Tuning a minibinder against a DinB-like protein

The binder covers a mixed surface on its target, a DinB-like domain-containing protein: an exposed strand, a hydrophobic patch beside it and a cluster of histidines. Every complex described here is modeled, and every binding outcome is a prediction rather than a measurement.

Target sequence: MSDLKLIEAYKSDLQNYSLEQLRYLTVEGVWSIGQMYDHVILVAIEYLDNVETCAISKEEQKLGKTEFGEHLYKIGGFPPIKIKLPDELNTPPSNSDSKEDLMSRLNQVMQRLRKWESKVDSINPNYKVKHEGFGWLNAREWFDLVGMHFRHHLRQKCELEQKVFNA

Starting binder, 76 residues: MKKIELTLEEAEAVVNYFVGYEPSSPSKLKLIEKVLEKYKDNEDFSDLLSALKSVLDGYSKEEVKDYLKFVFKSLK

At the start, the binder's Ile4 and Leu6 pair with the target's strand, helix 3 lies against target Phe68, and the end of helix 4 reaches the histidines. Each design is made from the best so far, the incumbent, and compared with it.

Does Glu5→Leu, in the binder's strand, improve recognition of the target? No, predicted recognition worsens. Glu5 rests against target Lys82, and with leucine the binder has no reliable placement. An acidic side chain probably suits that positive neighbor better, and the starting design stays.

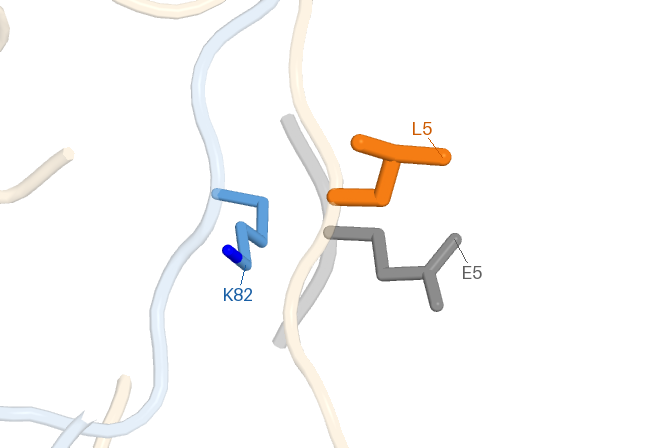
Glu5→Leu beside target Lys82, with the old side chain gray, the new one orange and the target blue. These views use one predicted model apiece and draw its polar contacts as dashes; a bond that most other predictions lack is treated as absent in the text.

Is Leu52→Lys, in helix 3, a help, a hindrance or neither for binding? A large predicted hindrance. Leu52 sits against target Phe68, while the lysine design yields no trustworthy complex. The likely cost is burying a charge against an aromatic ring.

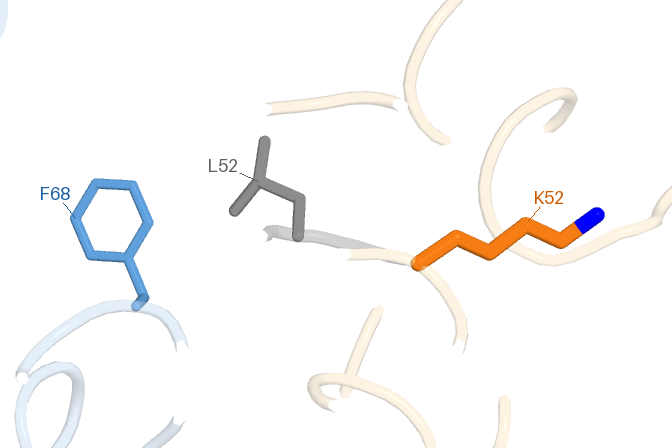
Leu52→Lys near target Phe68, with the variant laid onto the earlier design's pose.

Does Asn16→Leu, in helix 1, undermine what the incumbent does well? No, it is predicted to build on it, and the swap is kept. Neither residue makes a lasting contact with the target, so the interface does not explain the gain. Leucine favors helices and may steady the binder's own fold.

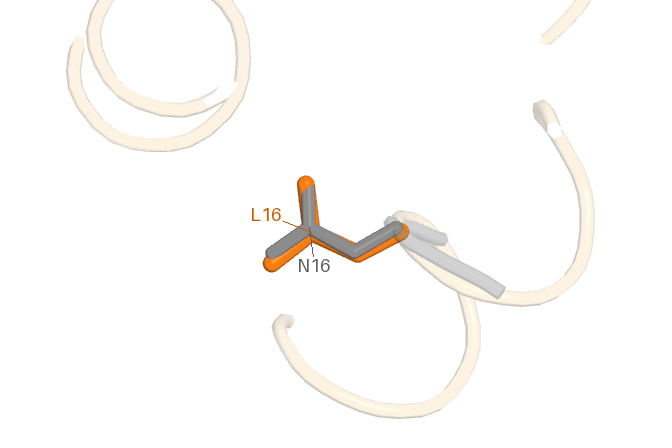
Asn16→Leu, with no target residue close enough to draw.

Does Phe72→Lys, in helix 4, confer better recognition? No, modeled recognition becomes far worse. Phe72 leans on target Ile83, and with lysine the binder's position becomes uncertain. This hydrophobic spot seems to offer nothing to compensate a charged group.

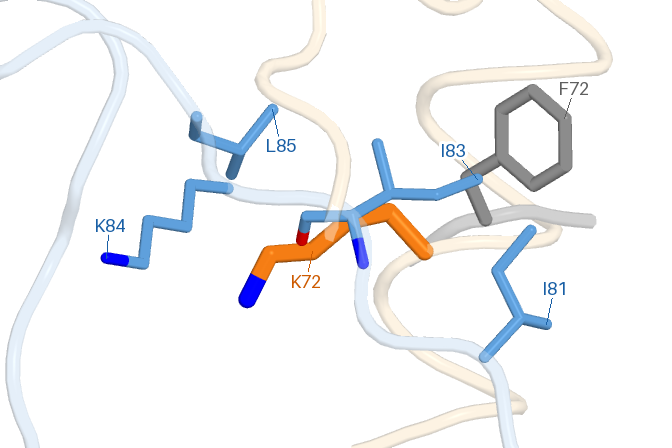
Phe72→Lys with target Ile81, Ile83, Lys84 and Leu85.

What is your verdict on Ser54→Ala together with Val55→Ser, both in helix 3? A predicted help, and both are carried forward. Position 54 touches target Glu67 before and after. Val55 lies against target Glu67 and Phe68, whereas Ser55 hydrogen-bonds to their backbone. Giving that backbone a polar partner may be the benefit, though alanine also favors helices and neither swap is tested alone.

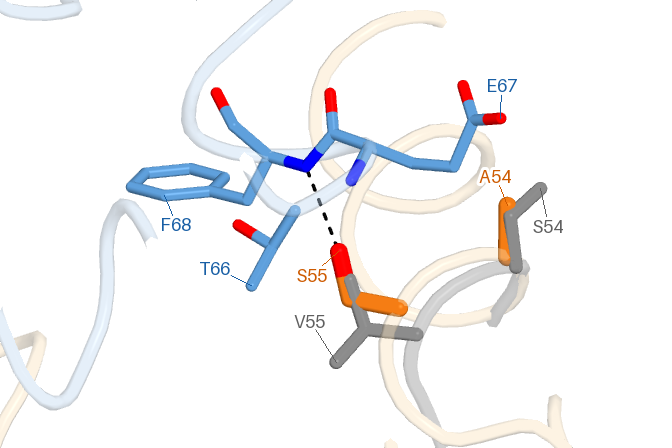
Ser54→Ala and Val55→Ser with target Thr66, Glu67 and Phe68.

Does Ile4→Phe, in the strand, undercut the incumbent? Yes, predicted binding suffers. Phenylalanine keeps the backbone hydrogen bonds to target Pro80 and Lys82 and the contact with Ile81, and both it and binder Met1 gain packing against Pro80. However, binder Leu48 loses touch with target Ile81, which suggests that the larger ring disturbs its neighbors.

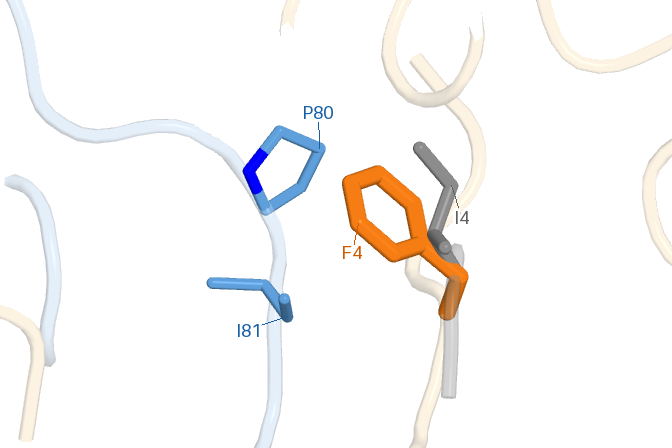
Ile4→Phe with target Pro80 and Ile81.

Do Ser55→Ala and Phe72→Leu together improve recognition? No, computed recognition falls sharply. Without the hydroxyl, position 55 gives up its hydrogen bonds and only grazes target Glu67 and Phe68. Leu72 still meets target Ile83, but binder Leu6 no longer does. The lost bonds, the thinner packing or both could be responsible.

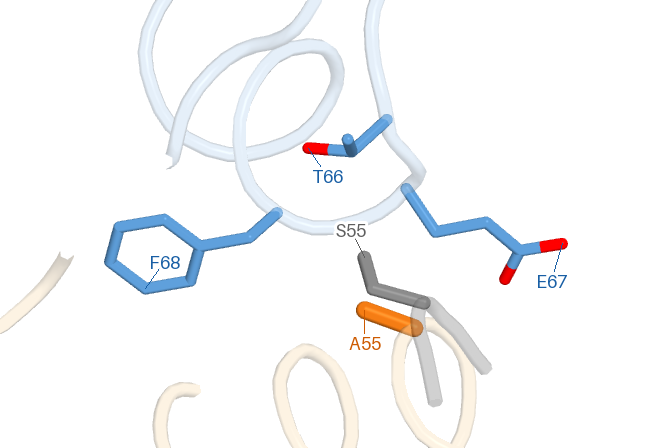
Ser55→Ala with target Thr66, Glu67 and Phe68.

Would you call Phe70→Ala, in helix 4, a help, a hindrance or neither? Neither, really, in the prediction, so the incumbent stays. Alanine touches target Glu132 as the ring does, suggesting that bulk matters little here. Elsewhere, binder Tyr67 gains a hydrogen bond to target Thr66, while binder Ile4 loses its backbone bond to target Pro80.

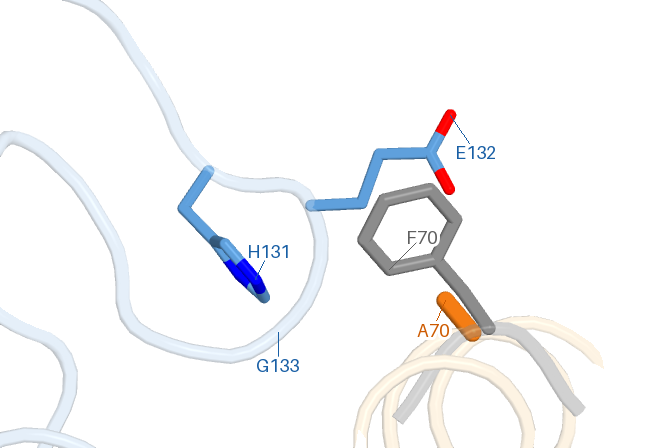
Phe70→Ala with target His131, Glu132 and Gly133.

Does Phe70→Pro undermine the incumbent? Yes, it is expected to weaken binding. The contact with target Glu132 survives and the bond from binder Ile4 to target Pro80 goes, just as with alanine. The difference probably lies in proline itself, which lacks the backbone NH that a helix uses to hold its shape.

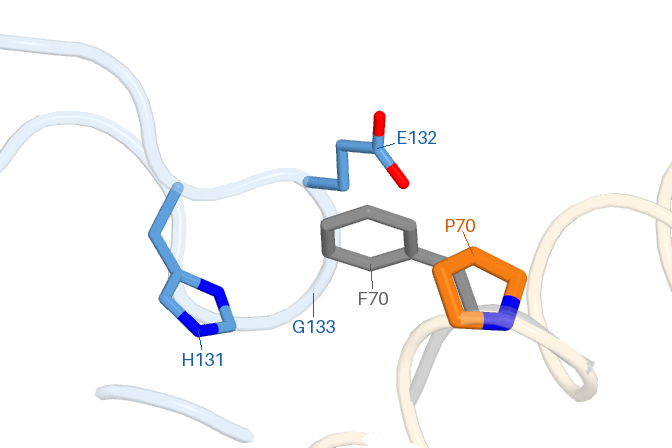
Phe70→Pro with target His131, Glu132 and Gly133.

Does Ser74→Val, late in helix 4, sharpen recognition? No, predicted recognition is far worse. In the incumbent, Ser74 only brushes target Tyr47, Phe78, His131 and Phe134. Valine presses against Phe78, but binder Leu75 leaves target Phe68, and the backbone of binder Lys76 loses its hydrogen bonds to target His39 and His149. The branched side chain may push the binder's tail out of place.

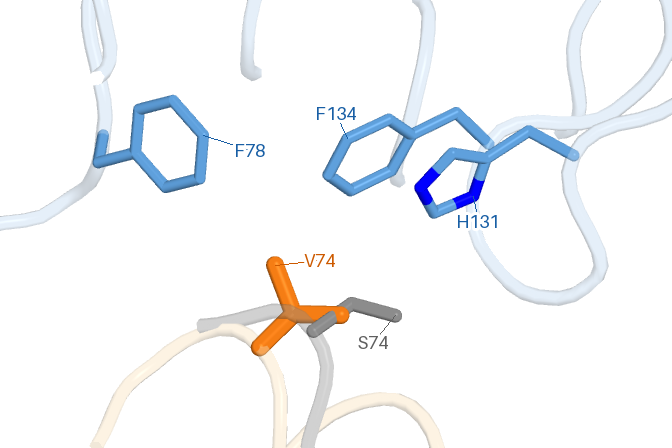
Ser74→Val with target Phe78, His131 and Phe134.

Does Ala54→His, in helix 3, help, hinder or do neither? It hinders predicted binding. Both residues lie against target Glu67, so the contacts leave the loss unexplained. Histidine may be too bulky here, or less comfortable in the helix.

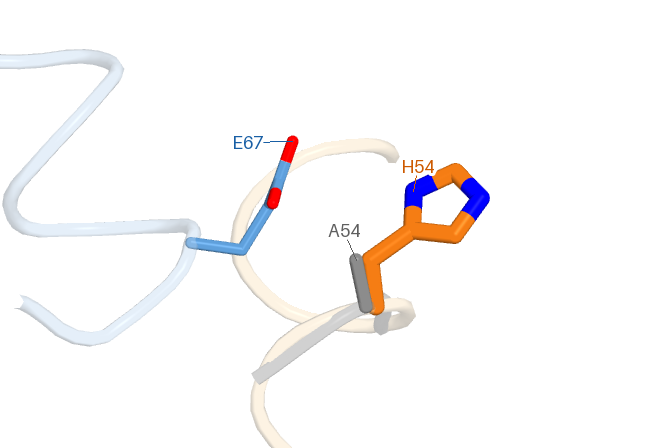
Ala54→His beside target Glu67.

Does Leu6→Phe, in the strand, erode the incumbent's strengths? Yes, the modeled complex fares worse. The backbone bonds to target Lys82 and Lys84 persist, as does the contact with Ile83. Binder Leu75 gains contact with target Ile81, while binder Ile4 loses its bond to target Pro80. That loss is tolerated with Phe70→Ala, so a poor fit of the larger ring may also contribute.

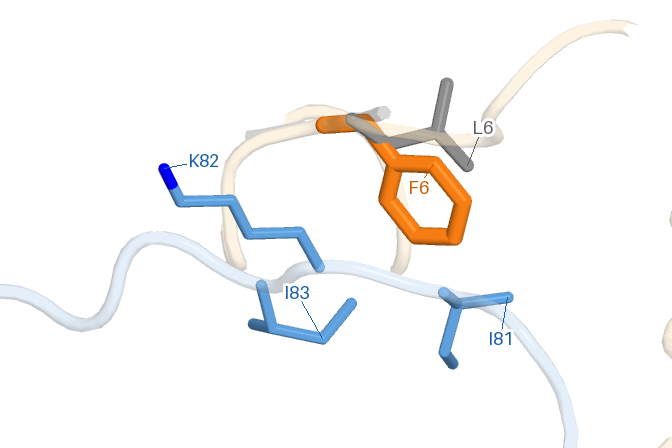
Leu6→Phe with target Ile81, Lys82 and Ile83.

Does Lys3→Leu, in the loop before the strand, confer improved recognition? Yes, predicted recognition improves, and this design becomes the incumbent. Lys3 lies against target Lys82, a like charge. Leucine touches target Pro80, Ile81, Lys82 and Arg155, and binder Met1 settles onto Pro80. Relief from repulsion and broader packing plausibly both play a part.

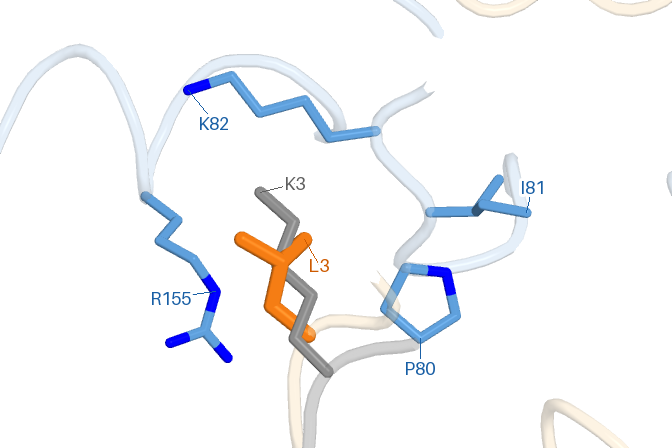
Lys3→Leu with target Pro80, Ile81, Lys82 and Arg155.

How would you judge Leu48→Met, in helix 3: help, hindrance or neither? A help to predicted binding, and it is kept. Leucine contacts target Phe68 and Ile81, whereas methionine contacts Pro79 and Ile81. Binder Leu75 also parts from Phe68. The longer, more flexible side chain may follow this hydrophobic surface more closely.

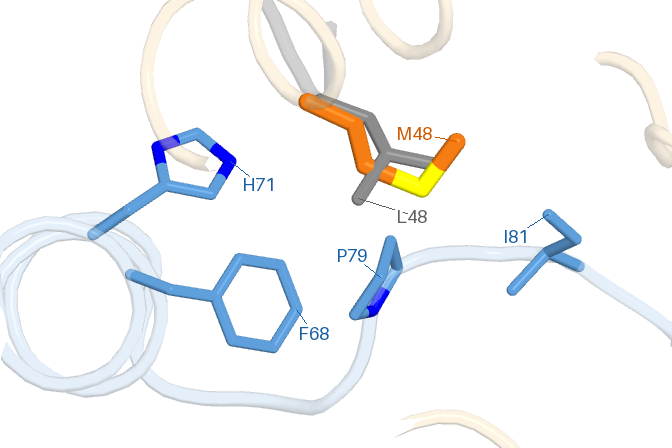
Leu48→Met with target Phe68, His71, Pro79 and Ile81.

Do Lys2→Glu and Ser74→Ala together undermine the incumbent? No, the design is predicted to keep pace, though it is not adopted. Position 2, in the opening loop, hardly reaches target Pro80 with either charge. In this incumbent, Ser74 hydrogen-bonds to target His131 and touches Phe134. Alanine keeps only the latter contact, while binder Tyr67 gains a bond to target Thr66. Small size may matter more than the hydroxyl at 74, although the paired swaps could offset each other.

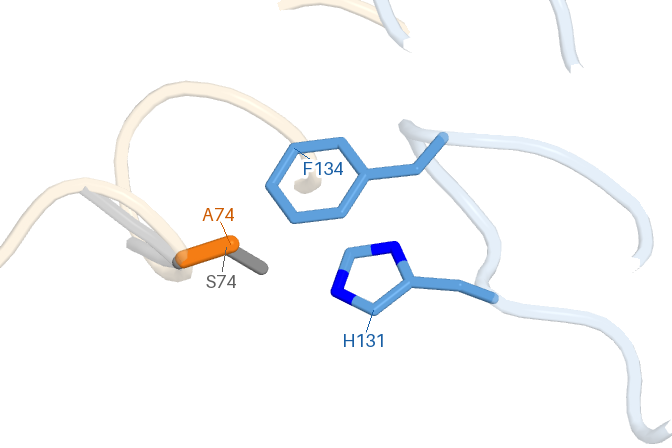
Ser74→Ala with target His131 and Phe134.

Do Glu12→Gln, in helix 1, and Lys76→His, at the binder's tail, improve recognition? No, computed recognition is about the same, and neither is kept. Position 12 has no stable target contact either way. His76 lies against target Trp31 and Leu85 as lysine does, and its backbone still bonds to target His153, but no longer to His39 or His149. Binder Met1 loses a bond to target Arg155, and binder Leu8 leaves target Leu85. New packing of binder Leu75 against target Phe68 and Ile81 may compensate.

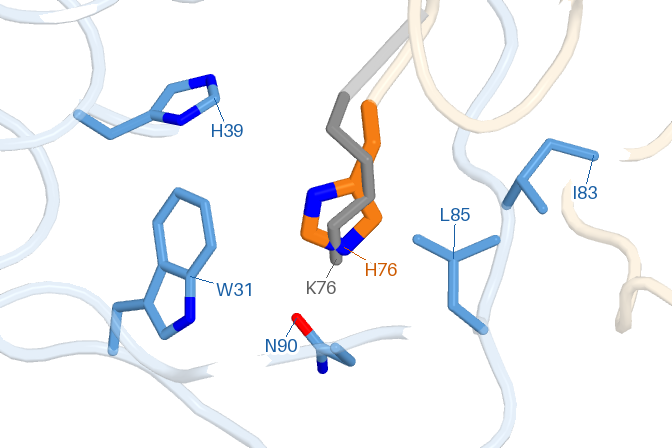
Lys76→His with target Trp31, His39, Ile83, Leu85 and Asn90.

The best design overall carries Lys3→Leu, Asn16→Leu, Leu48→Met, Ser54→Ala and Val55→Ser. It is predicted to be far better than the start, and its interface is modeled with confidence.

Final binder: MKLIELTLEEAEAVVLYFVGYEPSSPSKLKLIEKVLEKYKDNEDFSDMLSALKASLDGYSKEEVKDYLKFVFKSLK

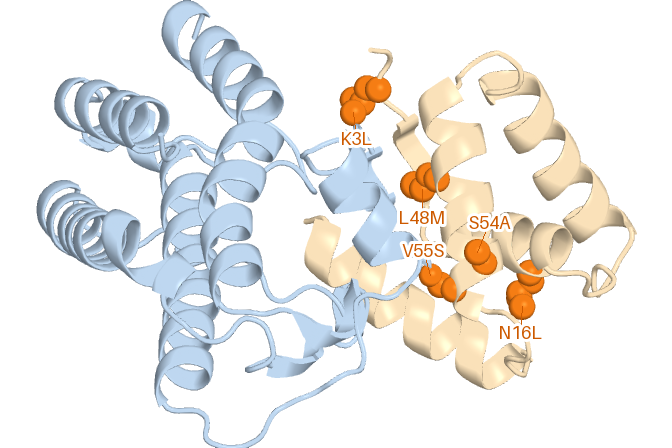
The whole final complex, with the target pale blue, the binder pale orange and the side chains that differ from the start as orange spheres.

The predictions favor a binder whose strand pairs with the backbone of target Pro80, Lys82 and Lys84, with aliphatic rather than aromatic side chains at 4 and 6, glutamate at 5 and leucine at 3. They favor hydrophobic packing alongside it: binder Met48 on target Pro79 and Ile81, binder Leu52 on target Phe68, and binder Phe72 on target Ile83. Lysine at 52 or 72 is especially costly.

Near target Glu67, they favor the small binder pair Ala54 and Ser55, with the hydroxyl bonding to the target's backbone, and disfavor histidine at 54. Binder Leu75 and Lys76 offer their backbone to the target's histidines, an arrangement that appears to need a small, unbranched residue at 74. Position 70 can do without its ring but should avoid proline, and away from the interface, leucine is preferred to asparagine at 16.